Researcher: A glycine on a β-strand leaves room for a binder to lie close against this target, a bacterial CinA C-terminal domain-containing protein.

The target sequence is: MEKTGYAAETLIEHLREKHLTLGFAESCTGGLAAAAVVAVPGASDVFCGSVVSYANEVKHDLLGVPDTVLESAGAVSAPCALQMARGALDALGCDIAVSVTGIAGPGGGTEKKPVGTVYIAVASECGARGVRLSLGEAGGRQEIREAAVAAMLRLARAEAERILPF

The starting minibinder, our first reference, is: DALDELFELMDKFEEEYRAKLAKAAEKGDDEGIERIKKELAKRAEKASPNSPIPFFEDKNGNIYPIPANASVFDFQ

The predicted pose of the binder on its target:
Amino acid sequence: MEKTGYAAETLIEHLREKHLTLGFAESCTGGLAAAAVVAVPGASDVFCGSVVSYANEVKHDLLGVPDTVLESAGAVSAPCALQMARGALDALGCDIAVSVTGIAGPGGGTEKKPVGTVYIAVASECGARGVRLSLGEAGGRQEIREAAVAAMLRLARAEAERILPF
Amino acid sequence: DALDELFELMDKFEEEYRAKLAKAAEKGDDEGIERIKKELAKRAEKASPNSPIPFFEDKNGNIYPIPANASVFDFQ
């Protein structure tokens, strides 16, 4: 909680200094990434918004995730996270978009993708990339969602450092 | 912090493999591109099940995993 607040403050300051804007495509976090950023005074200078694409139809319709990805790799997958990030980049018109899709539990896990499996991805003018996280299930649903937000903020910061090295 | 180190690794690894893929593409070396993809997948499979697994997307939409155990020293 305090770590996420500090990360959000640091991120907002960095984005403001670089004149970059940020948006999210959320799923299992349900808006927690947006809430963490909005909690920082002055967030409106850099934060464009978040698309909470919880249902697969919303991922497809609002963010352009192909049905073929959803039907094959599934919603909790690298291709889905990457498309969510690119879709949010376009829909929100931001410089950096970070997506998250994962299994917060207590149900929904499989042997290959147990509870705590979370994909985050970032899209910008630099391209798109991401990370599959294994957050574990010991802390429960809320801790998984909060840890995912913390990782998203760090990925956003890393992407901001890559943009405009001029 | 482990995430910061991972992101620095991702930056370096992506630059190295992007260059290798570009070199193979210039030569029309489809076999070389497939070999690189298989090498990356094999390295990613060796990662601990709890380790983060980074990945990137090229301009053609191909997705490549980045081995979580790779480091700056492993590329020199």

How do they meet?

Modeller: All structures and binding changes here are predictions, not measurements. The binder's first strand pairs with the target backbone at Ala128, Arg132 and that glycine, Gly130. Its first helix covers target Val131 and Leu155, with acidic side chains facing nearby arginines.

Researcher: Does Asp11→Thr + Phe55→Ile undermine what the reference does well?

Modeller: Yes, it undermines predicted binding. No reliable pose emerges. Threonine cannot keep the helix's salt bridge to target Arg129, and isoleucine probably covers less of target Ala78, Leu82 and Tyr119 than the strand's phenyl ring.

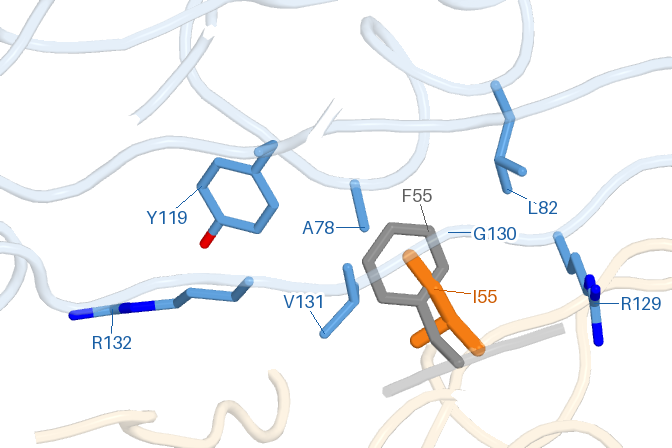
Phe55→Ile, with the old side chain gray, the new orange, and target residues including Leu82 and Tyr119 blue. The close-ups each come from a single predicted structure, whose polar contacts are dashed; a bond that most other predictions lack is treated as absent in the text.

Researcher: Can Leu3→Phe + Asn50→Leu + Phe55→Trp + Phe56→Trp be regarded as beneficial?

Modeller: No, it is predicted to be detrimental. In the reference, binder Leu3 rests against target Ala151 and Arg154, and binder Phe56 against target Arg129. Larger rings may crowd the interface, but the variant's placement is uncertain.

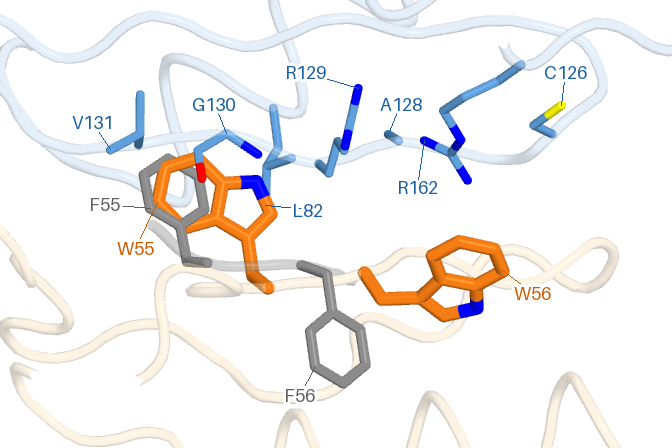
Phe55→Trp + Phe56→Trp with target Leu82, Arg129 and Val131.

Researcher: True or false: Leu6→Tyr + Glu57→Lys would favor binding.

Modeller: False; it is expected to disfavor binding. There is no dependable pose, but lysine would put a positive charge where glutamate pairs with target Arg86, and tyrosine would add bulk against target Val131.

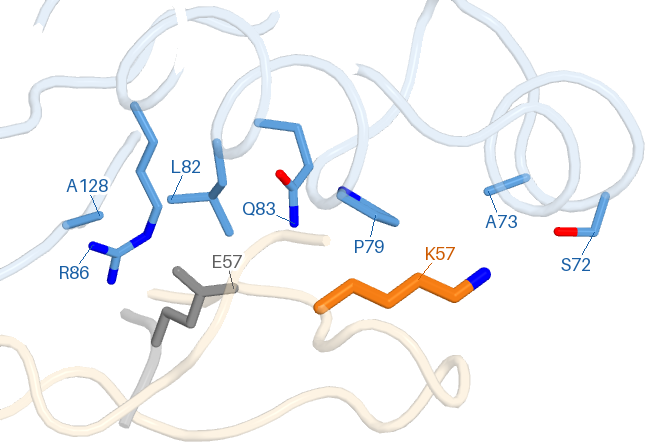
Glu57→Lys laid onto the reference pose, near target Leu82 and Arg86.

Researcher: Would Asn50→Asp + Pro54→Leu help or hurt?

Modeller: Help, greatly, in the prediction, so this becomes the reference. On the binder's strand, Leu54 settles against target Val131, which proline only grazes. Binder position 50 still just brushes target Ser134. Binder Ser48 and Ser51 gain backbone hydrogen bonds to target Arg132, while binder Pro49 trades its bond to target Ser134 for contact with target Pro114. Removing proline may let strand and loop fit better.

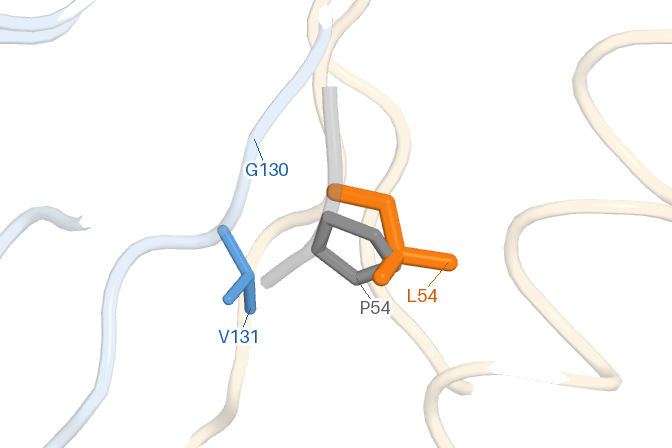
Pro54→Leu beside target Gly130 and Val131.

Researcher: Is Leu6→Phe + Ile63→Glu likely to strengthen binding?

Modeller: No, it is predicted to weaken it sharply. Ile63, on the binder's second strand, lies against target Pro79 and Leu82. A charge probably suits that nonpolar patch poorly, though this variant cannot be placed reliably.

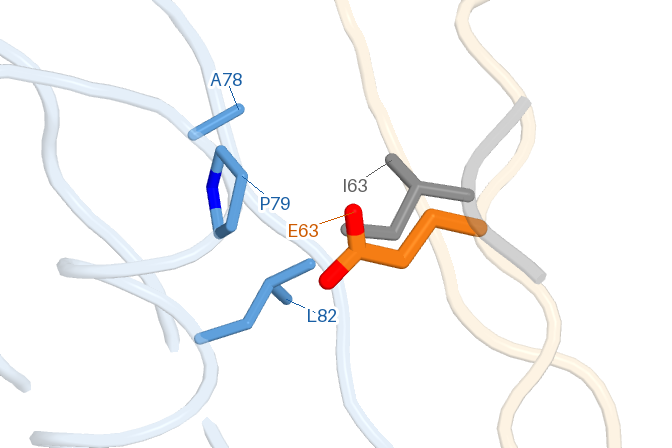
Ile63→Glu with target Ala78, Pro79 and Leu82.

Researcher: Does Asp4→Glu + Glu14→Gln + Glu45→His + Phe55→Leu undermine the reference?

Modeller: Yes, severely, as modelled. The pose is unresolved, but glutamine lacks the charge that pairs with target Arg129 and Arg162, and leucine lacks the ring that reaches target Tyr119. Binder Glu45 only skims target Lys112 to begin with.

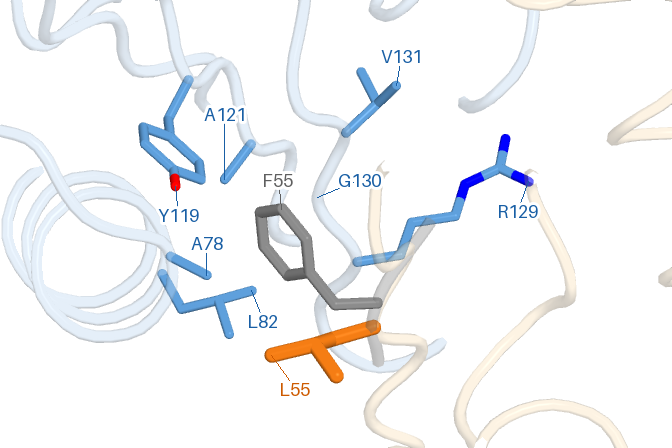
Phe55→Leu with target Ala78, Leu82 and Tyr119.

Researcher: Can Arg18→Gln + Pro52→Met be considered beneficial?

Modeller: No, the computed effect is strongly detrimental. Methionine in the binder's loop gains contact with target Leu133, and glutamine loses only a glancing touch on target Ala128. These contacts don't explain the drop.

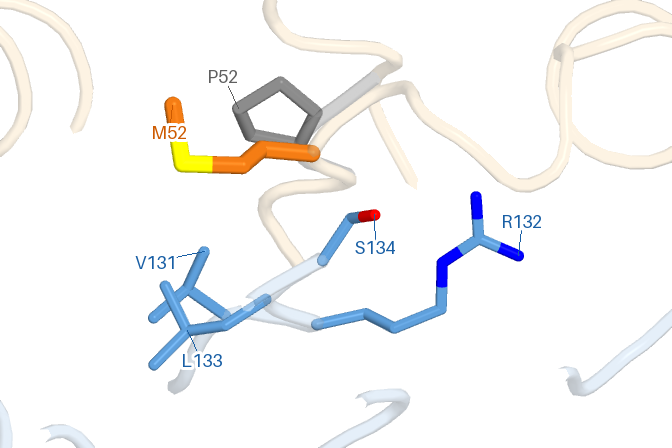
Pro52→Met near target Arg132 and Leu133.

Researcher: True or false: Met10→Lys + Leu54→Tyr would favor binding.

Modeller: False; predicted binding falls steeply. Tyrosine keeps the contact with target Val131, but lysine gives up methionine's packing against target Arg129, Gly130, Val131 and Leu155. A positive charge plausibly fits badly there, and a new salt bridge from binder Asp11 to target Arg162 does not compensate.

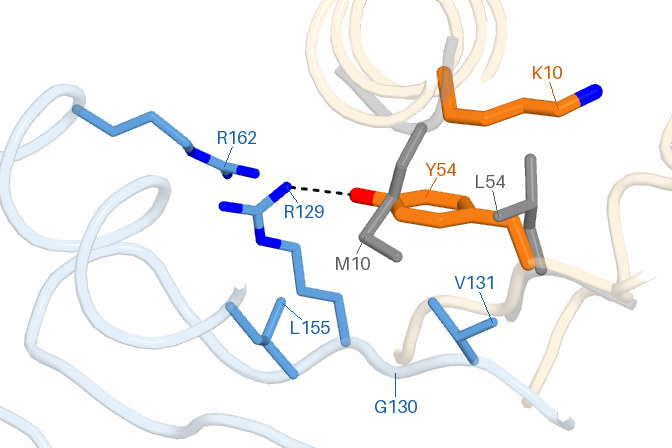
Met10→Lys + Leu54→Tyr with target Arg129, Val131 and Leu155.

Researcher: Would Lys37→Arg + Asp50→Asn help or hurt?

Modeller: Neither, really, by prediction, so the reference stays. Position 37, on the binder's second helix, makes no lasting contact, while asparagine hydrogen-bonds to target Ser134. Since restoring asparagine costs little, this trial suggests Pro54→Leu drives the earlier gain.

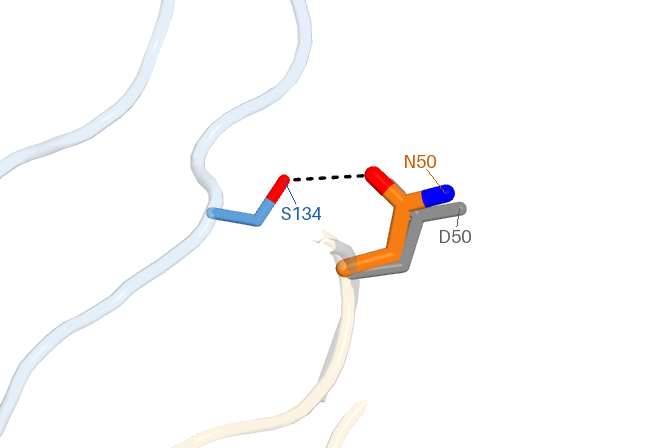
Asp50→Asn beside target Ser134.

Researcher: Is Asp4→Tyr + Phe55→Leu likely to strengthen binding?

Modeller: No, much weaker binding is expected. Tyrosine leans on target Arg154 but forfeits the salt bridge, and leucine finds no stable contact. The binder shifts, and its loop loses contact with target Pro114 and a hydrogen bond to target Arg132.

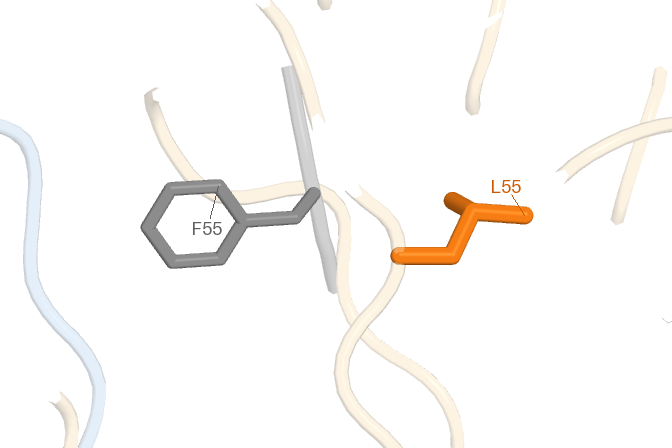
Phe55→Leu, with the old binder laid onto the new pose and no target residue close enough to draw.

Researcher: Does Met10→Leu + Glu14→Asp + Ser51→Met + Leu54→Pro undermine the reference?

Modeller: Yes, the predicted loss is large. Aspartate keeps the salt bridges to target Arg129 and Arg162, but binder positions 10 and 54 now only graze target Val131. The loop's hydrogen bonds to target Arg132 also go, consistent with proline undoing the earlier fit.

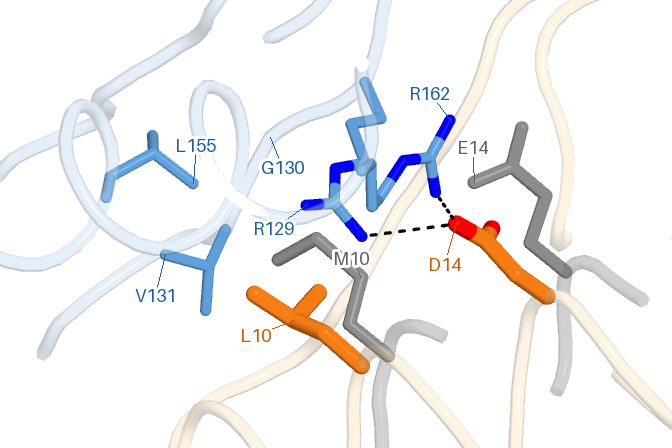
Met10→Leu + Glu14→Asp with target Arg129, Leu155 and Arg162.

Researcher: Can Phe7→Leu + Phe55→Thr be regarded as beneficial?

Modeller: No, it is modelled as highly detrimental. Binder Phe7 normally lies against Arg154, Leu155 and Ala158 on the target's helix. Shrinking both aromatic residues probably strips packing from helix and strand, though no trustworthy pose shows it.

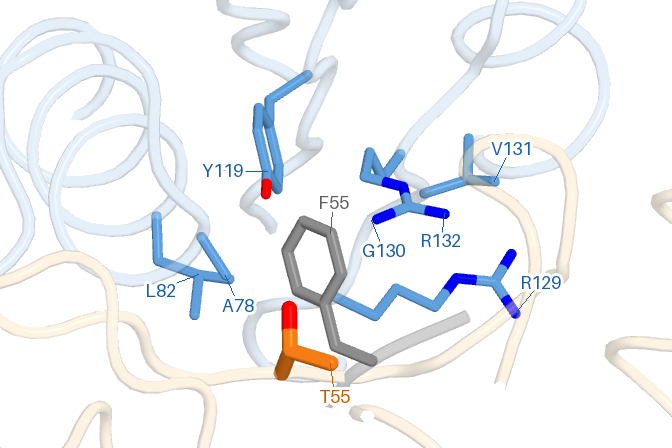
Phe55→Thr laid onto the reference pose, near target Leu82 and Tyr119.

Researcher: True or false: Ile53→Leu + Phe55→Trp would favor binding.

Modeller: False; it strongly disfavors computed binding. Both positions keep their backbone pairing, but leucine loses isoleucine's packing against target Arg132. Tryptophan reaches that arginine while leaving target Leu82 and Arg129. Strand pairing apparently needs well-fitted side chains too.

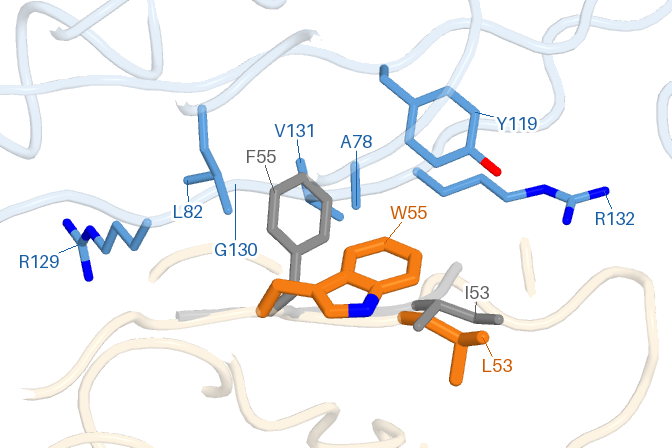
Ile53→Leu + Phe55→Trp with target Leu82, Tyr119 and Arg132.

Researcher: Would Asp4→Glu + Ser51→Glu + Ile53→Trp + Phe55→Ala help or hurt?

Modeller: Hurt, badly, according to the prediction. With no settled pose, I can only infer that alanine leaves a gap over target Gly130, and that tryptophan may crowd target Arg132.

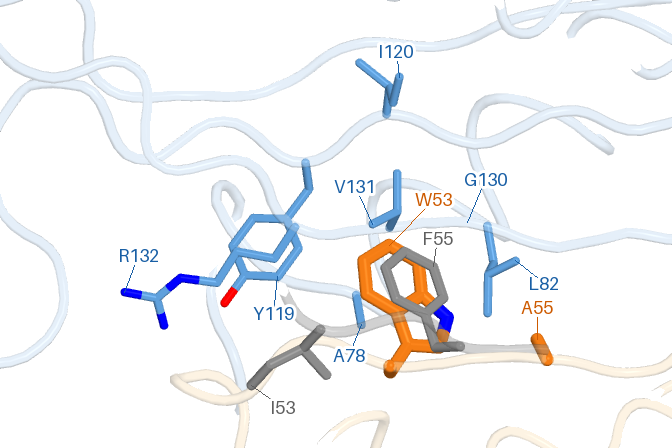
Ile53→Trp + Phe55→Ala with target Tyr119, Gly130 and Arg132.

Researcher: Is Met10→Leu + Ala41→Gln + Pro49→Leu + Ser51→Gln likely to strengthen binding?

Modeller: Yes, likely; the prediction improves, and this becomes the reference. In the binder's loop, Leu49 keeps target Pro114, reaches target Lys112 and adds a backbone hydrogen bond to target Arg132. Binder Gln51 retains serine's backbone bond there. Binder Leu10 packs only against target Arg129, and binder Gln41 makes no lasting contact. The loop plausibly supplies the gain, but this trial isolates no mutation.

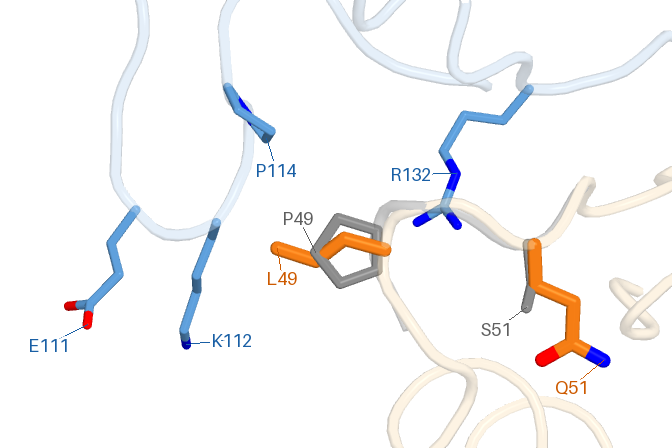
Pro49→Leu + Ser51→Gln with target Lys112, Pro114 and Arg132.

Researcher: Does Lys20→Ile + Asp50→Ser undermine that reference?

Modeller: No, it keeps pace in the prediction, though it is not carried forward. Binder position 20 has no steady partner either way, and serine, like aspartate, merely brushes target Ser134.

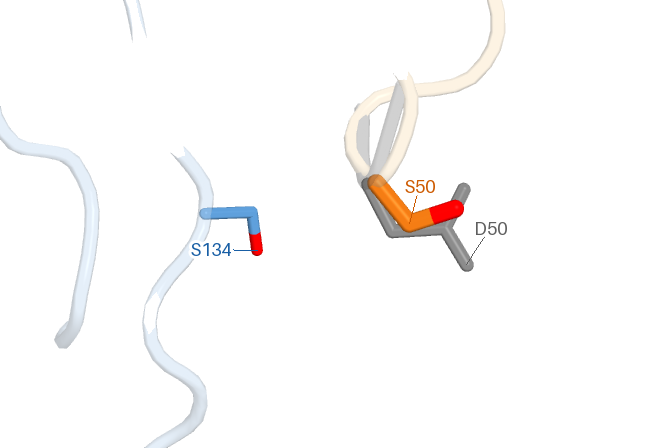
Asp50→Ser beside target Ser134.

Researcher: Can Glu14→Pro + Phe55→Leu be considered beneficial?

Modeller: No, it is expected to be very detrimental. The pose is uncertain, but proline cannot form salt bridges with target Arg129 and Arg162 and may kink the binder's helix. Leucine again removes the strand's ring beside target Tyr119.

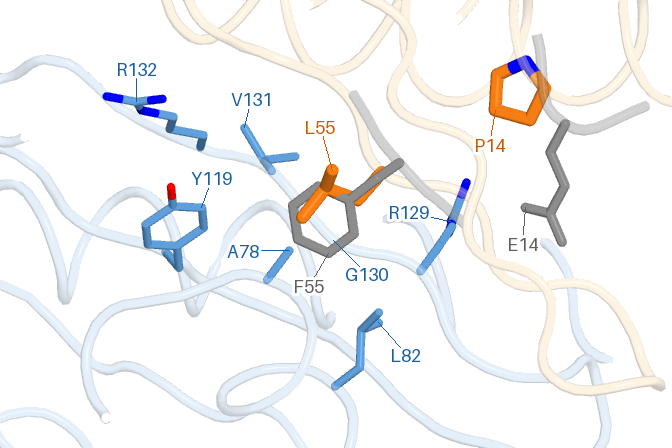
Glu14→Pro + Phe55→Leu with target Leu82, Tyr119 and Arg129.

Researcher: Which design is best overall?

Modeller: The one carrying Met10→Leu + Ala41→Gln + Pro49→Leu + Asn50→Asp + Ser51→Gln + Pro54→Leu. It is predicted to bind far better than the start, with a confidently modelled interface.

Its sequence is: DALDELFELLDKFEEEYRAKLAKAAEKGDDEGIERIKKELQKRAEKASLDQPILFFEDKNGNIYPIPANASVFDFQ

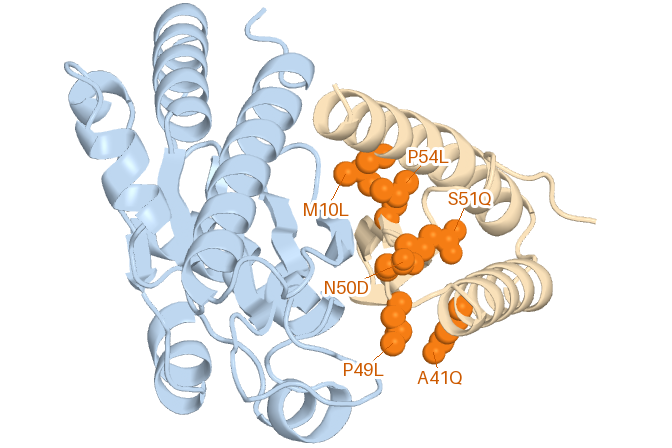
The final complex, with the target pale blue, the binder pale orange and side chains that differ from the start as orange spheres.

Researcher: What does this target want from a binder?

Modeller: The predictions favor a strand whose Ile53, Phe55 and Glu57 pair with the backbone of target Arg132, Gly130 and Ala128. Phenylalanine at binder position 55 seems the best size for the patch around target Leu82 and Tyr119: every replacement, smaller or larger, fares worse, though always alongside other mutations.

They also favor leucine at binder position 54 against target Val131, and a loop that offers its backbone to target Arg132 and Leu49 to target Pro114. Nonpolar side chains at binder positions 3, 6, 7, 10, 56 and 63 complete the packing, while acids at 4, 11, 14 and 57 meet the target's arginines. Binder position 50 tolerates aspartate, asparagine or serine.

On the same evidence, mostly from combined mutations, avoid proline at binder position 54, charges at 10 or 63, and removing the acids that face those arginines.